Engineer: Which surface of the target, an HNH endonuclease, does this nanobody cover?

The target sequence is MAQRKGGFDWIRSNYGVPAKRGMRVIFDGRPGRIVSVDGQYLMLHLDGDPWDWRTRVHPTWRMEYLP

The starting nanobody is QVQLQESGGGLVQAGGSLTLSCAVSGLIFSIEYIGWFRQAPGKEREFVAAIRWSDDKTYYTDSVKGRFTISRDNAKNTVFLQMNSLKPEDTAVYYCAALRKYSPYSSVRPKDWDYWGQGTQVTVSS

This is the structural model for those sequences.
């Protein structure tokens, strides 16, 4: 069944990344976690940012997904 | 293109208040956020506050939360930073900045913001 754009299943399938809600990541050397999806982008909260700020990133650009 | 012009800076005693203004013009529909940054002598430019253009949601760095308020006047395309309970540590050049819609990533890092004003000096004396 085809996955819909804008969900974590689509992100994983389309970009080959293990992205999921709550996952710890390092973006461009900055630790944080995945909060949600916005189309083809992931919405992160990076450590030290305002608690409600979201950083929109491309899943394959300078992203390190942590076990 | 978006143009930003700050005003309202000056000298104020510790504990005092000051309101900064940022007049926004140009392709305003292309903007996602307007924010304030500041740069103290010998320091890197740092995020202070932002307002999301679509719904007026506001964001603040921890050191100013509860003391500073960002707001806007849609009729005049002007963004304000009300600064209360000012401390000498708030002394800096304050910059208005804009982050456009659909930027590859939305970050509070100064280098990721697209348009900048010239800055206005705020000096807080003890």
């Amino acid at each position: 069944m085809a996955q819909r754009k804008g969900g974590f299943d689509w992100i994983r399938s389309n970009y080959g990344v293990p992205a999921k809600r709550g996952m710890r990541v390092i973006f461009d050397g900055r630790p944080g976690r995945i909060v949600s999806v916005d189309g083809q982008y992931l919405m992160l909260h990076l450590d030290g940012d305002p608690w409600d700020w979201r950083t929109r990133v491309h899943p394959t650009w300078r992203m390190e997904y942590l076990p | 293109q978006v143009q930003l012009q700050e005003s309202g800076g000056g000298l104020v005693q510790a504990g005092g208040s000051l309101t900064l203004s940022c007049a926004v013009s140009g392709l305003i529909f292309s903007i996602e956020y307007i924010g304030w940054f500041r740069q103290a002598p010998g320091k890197e430019r740092e995020f202070v506050a932002a307002i999301r253009w679509s719904d007026d949601k506001t964001y603040y760095t921890d050191s100013v939360k509860g003391r500073f308020t960002i707001s806007r006047d849609n009729a005049k395309n002007t963004v304000f930073l009300q600064m209360n309970s000012l401390k000498p540590e708030d002394t800096a050049v304050y910059y208005c900045a804009a982050l456009r819609k659909y930027s590859p990533y939305s970050s509070v890092r100064p280098k990721d913001w697209d348009y900048w004003g010239q800055g206005t000096q705020v000096t807080v004396s003890s």

Analyst: It covers a loop bearing target Pro50, Asp52 and Trp53, the following strand with Arg56, and a patch around Asp28 and Arg30. Numbering is sequential along each chain, not an antibody scheme. Every structure and outcome here is a prediction, with no measured affinity behind it.

Engineer: What do E32D, A50T and S106Y do together?

Analyst: The mutant scores below the start. Binder Glu32 originally forms a salt bridge with target Arg56, Ala50 grazes target Trp53, and Ser106 hydrogen-bonds to the target backbone from Arg54 to Arg56. The mutant has no reliable placement, and the cause could be any of these mutations.

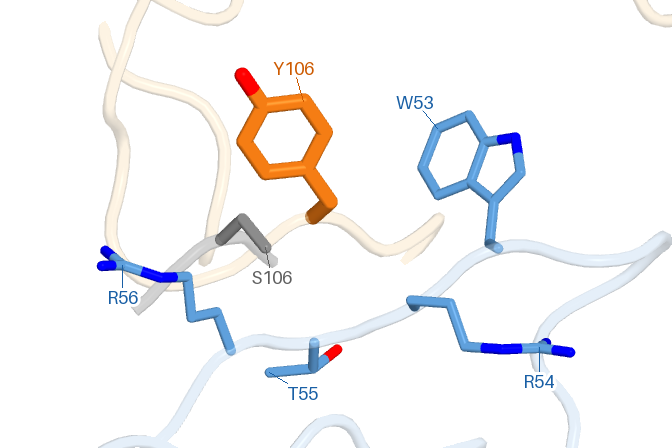
S106Y near target Trp53 and Arg54 to Arg56, with the old side chain gray, the new one orange and the target blue. Here and below, any dashes link polar atoms that lie close in one sampled model; a bond that most other predictions lack is treated as absent in the text.

Engineer: And Y59F, in CDR2?

Analyst: It is predicted to be neutral, so the start stays. Both rings rest against target Asp52 and Trp53, suggesting the hydroxyl adds little.

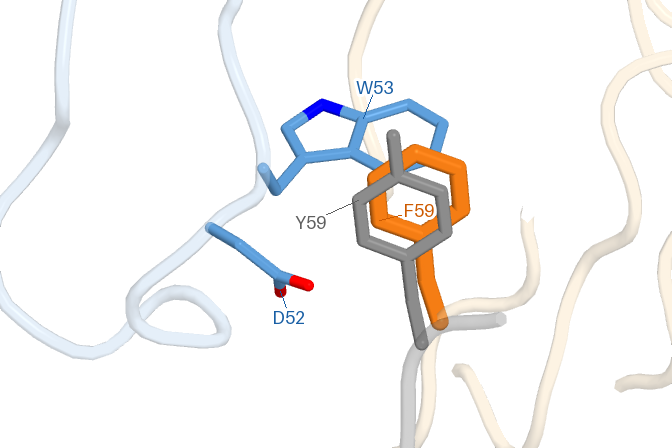
Y59F beside target Asp52 and Trp53.

Engineer: What about Y33A, Y102W and S107L?

Analyst: Predicted affinity is much lower, and the binding mode is uncertain. The mutations remove a CDR1 ring from target Trp53, enlarge a residue that skims target Arg56, and delete the hydroxyl bonding to target Arg30. Their effects cannot be separated.

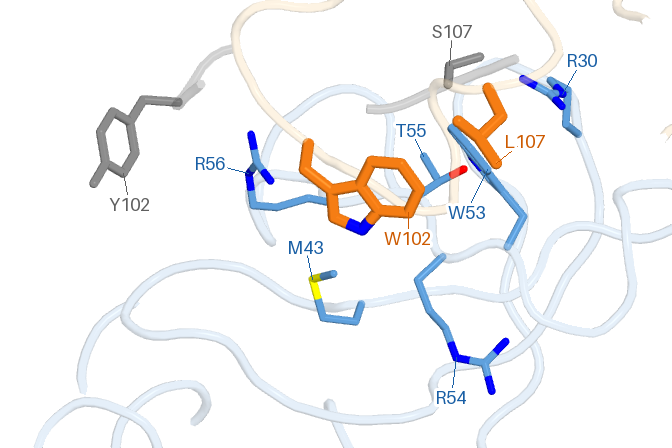
S107L and Y102W overlaid on the earlier pose, near target Arg30, Trp53 and Arg56.

Engineer: How does S106Y fare alone?

Analyst: It scores below the start, again without a dependable pose. Serine at this CDR3 position lies close against the target backbone, where a large ring probably cannot fit.

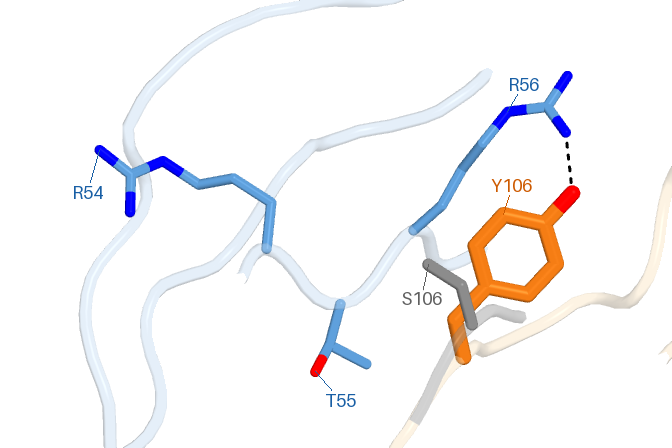
S106Y against target Arg54, Thr55 and Arg56.

Engineer: And S106T?

Analyst: That is predicted to be beneficial and becomes the running best. Threonine keeps serine's hydrogen bonds, adds a backbone-to-backbone bond with target Arg56, and packs against that residue. Its methyl group may fill space and steady the loop while the hydroxyl stays in place.

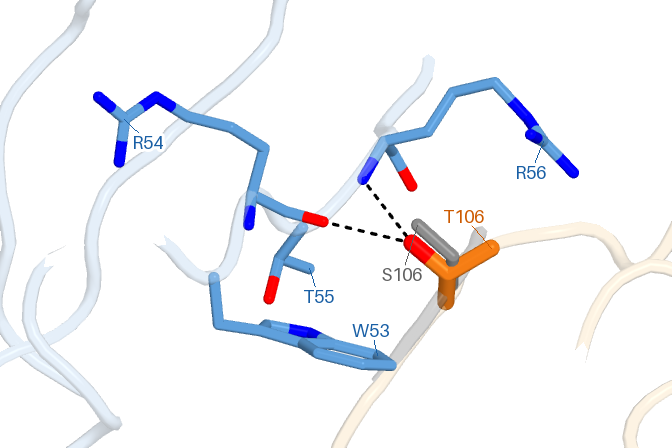
S106T alongside target Trp53 through Arg56.

Engineer: What does P104E do to the running best?

Analyst: Predicted affinity is lower, so it is dropped. Proline only brushes target Arg56, Val57 and His58, and glutamate makes similarly faint contact with Arg56 and Trp61. Binder Ser107 loses its hydrogen bond to target Arg30, perhaps because the loop shifts without proline.

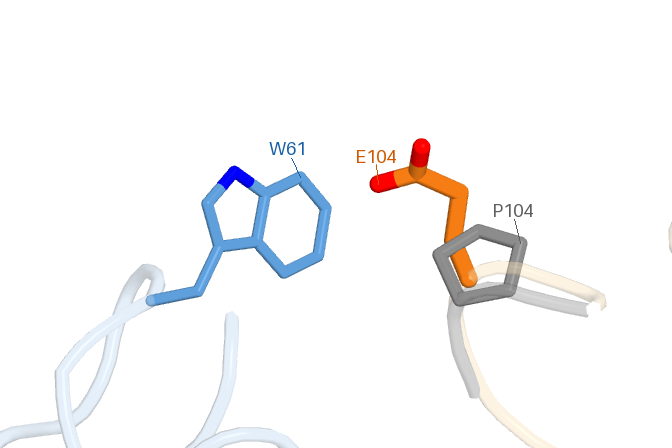
P104E near target Trp61.

Engineer: Suppose P104E comes with D56G, Y102H and Y105N?

Analyst: This mutant scores above the running best and replaces it. Binder Glu104 now packs against and hydrogen-bonds to target Tyr41. Asn105 gives up tyrosine's contacts with target Val57 and Trp61, keeps Phe27, and pairs its backbone with Arg56. Binder Thr106 gains a backbone bond to target Trp53. His102 remains marginal, and position 56 has no steady contact before or after. No single mutation earns the credit, but the effect of Glu104 seems to depend on its neighbours.

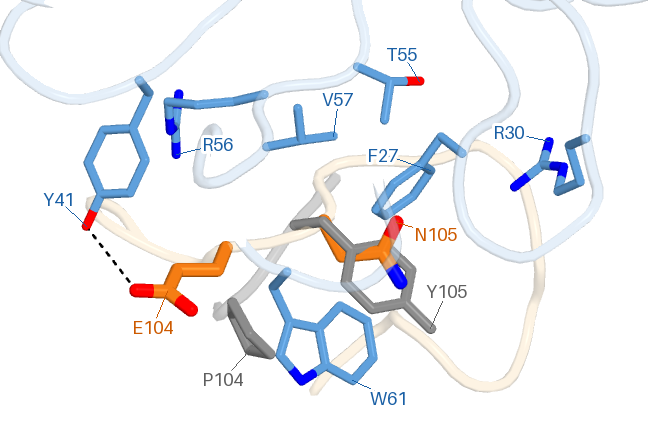
Y105N and P104E among target Phe27, Tyr41, Arg56, Val57 and Trp61.

Engineer: How about T58D, Y59I, S103R and N105R?

Analyst: The set is predicted to be strongly deleterious, which the contacts do not explain. Asp58 still grazes target Asp52, Ile59 adds target Pro50, Arg105 adds target Trp61, and binder Leu99 reaches target Trp53. Positions 103 and 105 keep their backbone bonds to target Arg56, though placing arginines beside it may bring repulsion.

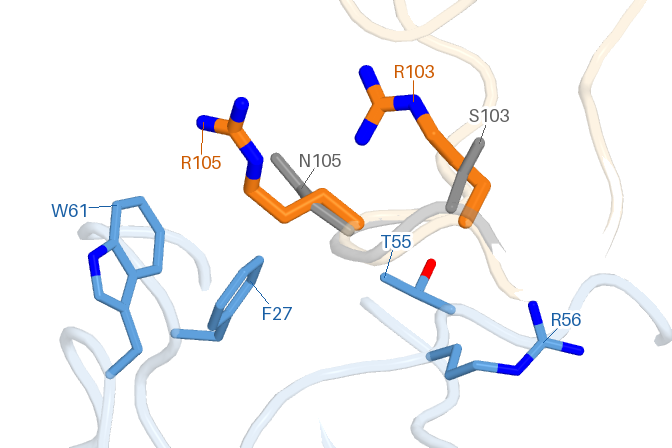
N105R and S103R near target Phe27, Thr55, Arg56 and Trp61.

Engineer: What happens with Y33R, H102E, S103T and E104D?

Analyst: The mutant scores far below the running best, with no trustworthy pose. A charged chain replaces the ring on target Trp53, the residue reaching target Tyr41 is shortened, and positions 102 and 103 change beside target Arg56. Any of these could contribute.

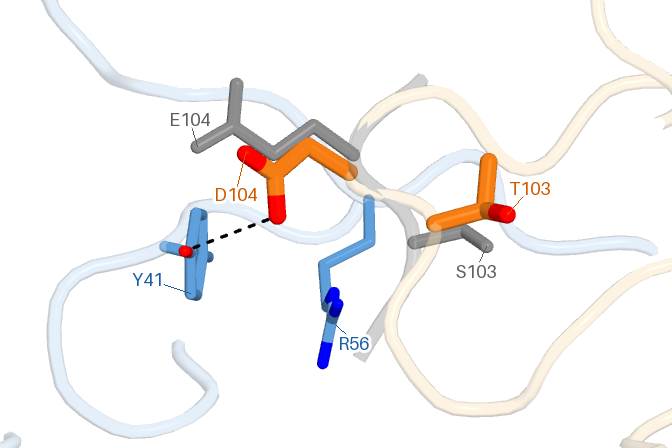
E104D and S103T near target Tyr41 and Arg56.

Engineer: And Y33M, Y59R, H102R and S103T?

Analyst: Predicted affinity is far lower, and the placement is unresolved. Both tyrosines against target Trp53 give way to flexible chains, which may cradle it poorly, but the mutations near target Arg56 could also matter.

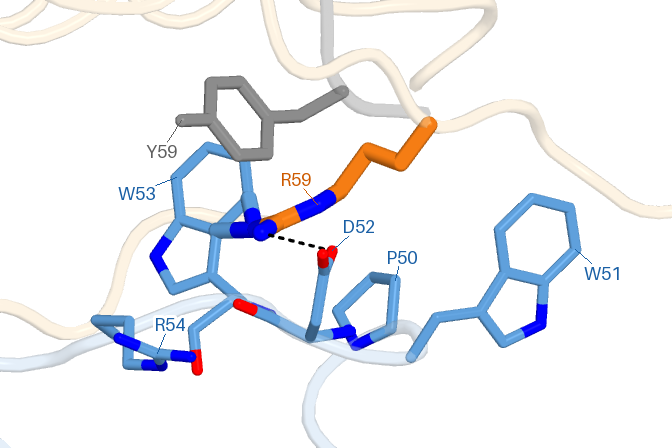
Y59R beside the target loop from Pro50 to Arg54.

Engineer: What does R109K do, in CDR3?

Analyst: It is predicted to be strongly deleterious. Binder Arg109 forms a salt bridge with target Asp28 and packs against target Arg30 despite their like charges. Lysine loses the bridge and hardly meets Arg30, while binder Lys111 comes near that positive residue. Charge alone seems insufficient: arginine's flat guanidinium group probably allows both pairing and stacking.

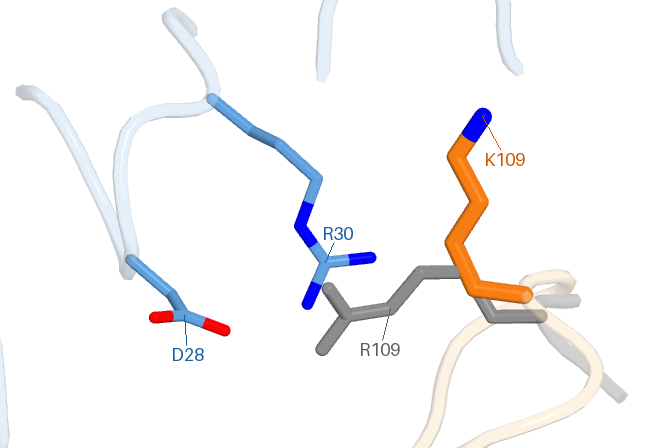
R109K beside target Asp28 and Arg30.

Engineer: What about T106I, V108L and R109Y?

Analyst: This mutant scores well below the running best and has no settled pose. It removes the hydroxyl facing the target backbone and the charge facing target Asp28, and enlarges the side chain on target Trp53. The polar losses are plausible causes, though neither is isolated.

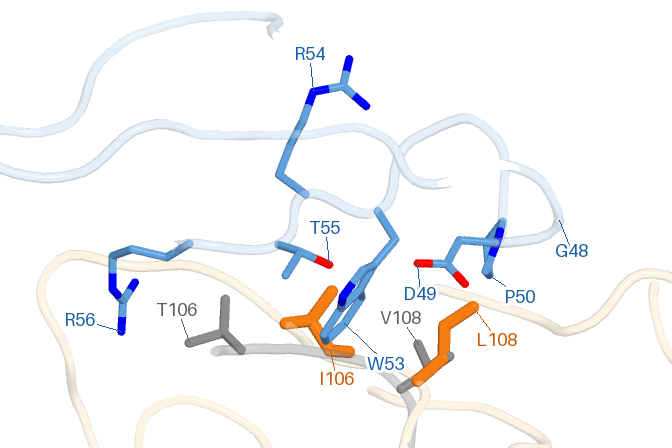
T106I and V108L overlaid on the earlier pose, near target Asp49, Trp53 and Arg56.

Engineer: And Y33R, S107L and R109Y?

Analyst: Predicted affinity drops sharply, leaving the pose in doubt. Binder Ser107 touches the target only lightly in the running best, so losing the ring on target Trp53 and the bridge to target Asp28 may matter more.

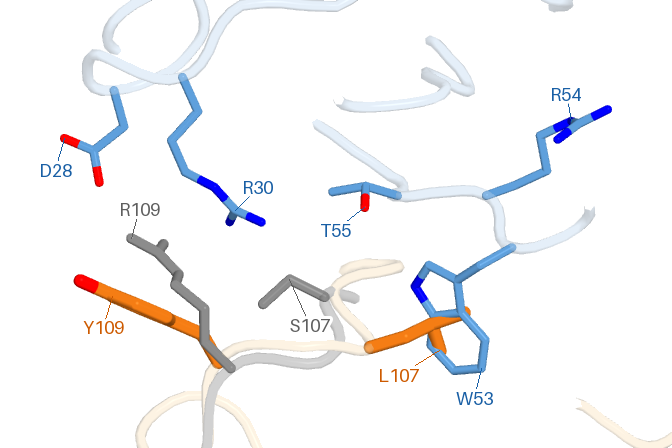
R109Y and S107L overlaid on the earlier pose, near target Asp28, Arg30 and Trp53.

Engineer: How do Y33F, S103Y and T106D fare?

Analyst: Together they are predicted to be highly deleterious, with no convincing pose. Phe33 retains a ring, but Tyr103 adds bulk near target Arg56, and Asp106 puts a charge where a hydroxyl bonded to the target backbone. That may repel carbonyl oxygens, though the blame cannot be assigned.

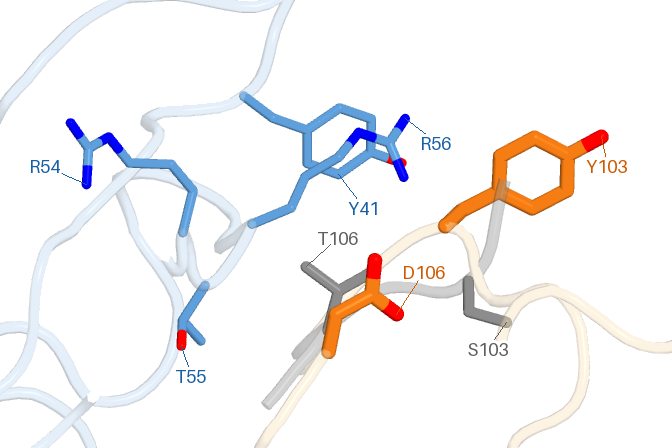
T106D and S103Y near target Tyr41 and Arg54 to Arg56.

Engineer: What about T58L, Y59F and T106S?

Analyst: The mutant scores below the running best. Leu58 loses a faint contact with target Asp52, while Phe59 keeps its packing and adds target Pro50. Ser106 retains only the backbone bond to target Thr55. Given the earlier Y59F and S106T results, losing threonine is the likeliest cause.

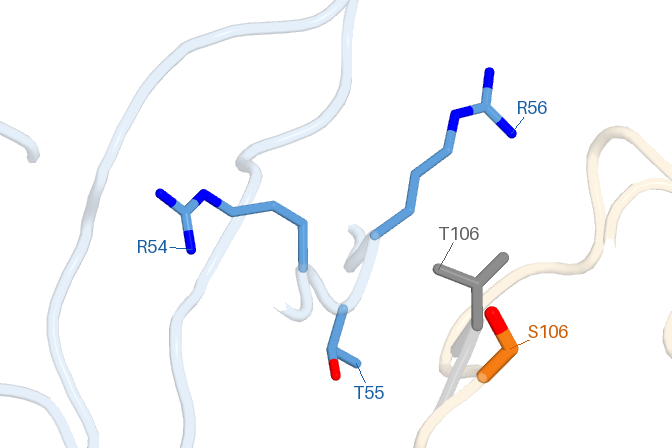
T106S against target Arg54, Thr55 and Arg56.

Engineer: And I28T, H102Y and V108I?

Analyst: Predicted affinity is higher, and all are carried forward. Binder Ile108 keeps valine's contact with target Trp53 and extends to target Asp49, while binder Ala50 now packs against Trp53. Thr28 and the restored Tyr102 make no steady contact. Some contacts go: binder Ser103 with target Arg56, Glu104 packing with target Tyr41, and Thr106 with target Thr55. Fuller packing around Trp53 may outweigh them, but V108I is not isolated.

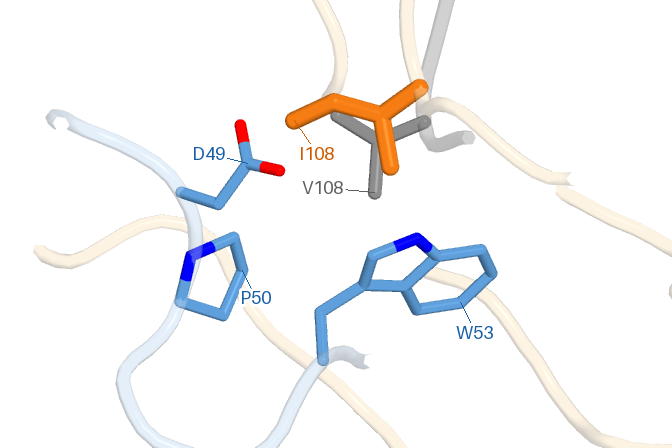
V108I beside target Asp49, Pro50 and Trp53.

Engineer: Which design is best overall?

Analyst: That last mutant, which carries I28T, D56G, P104E, Y105N, S106T and V108I. It scores far above the start, and its predicted interface is moderately confident.

Its sequence is QVQLQESGGGLVQAGGSLTLSCAVSGLTFSIEYIGWFRQAPGKEREFVAAIRWSDGKTYYTDSVKGRFTISRDNAKNTVFLQMNSLKPEDTAVYYCAALRKYSENTSIRPKDWDYWGQGTQVTVSS

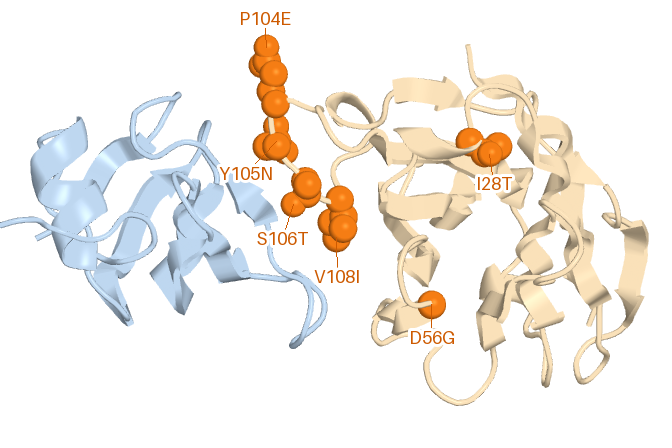
The whole final complex, with the target pale blue, the binder pale orange and side chains differing from the start as orange spheres.

Engineer: What does this target want from a binder?

Analyst: The predictions favor surrounding target Trp53 with aromatic and aliphatic side chains, here binder Tyr33, Ala50, Tyr59, Ile108 and Trp113, with phenylalanine tolerated at 59. They favor a small, branched, hydroxyl-bearing threonine at binder 106 against the target backbone, and arginine at binder 109 for target Asp28 and Arg30. Binder Glu32 and Lys57 keep salt bridges with target Arg56 and Asp52, while Glu104 and Asn105, favored only as part of a set, meet target Trp61 and Phe27. Avoid tyrosine at 106 and lysine at 109, and be wary of replacing Tyr33 or Ser103, although that evidence comes only from combined mutations.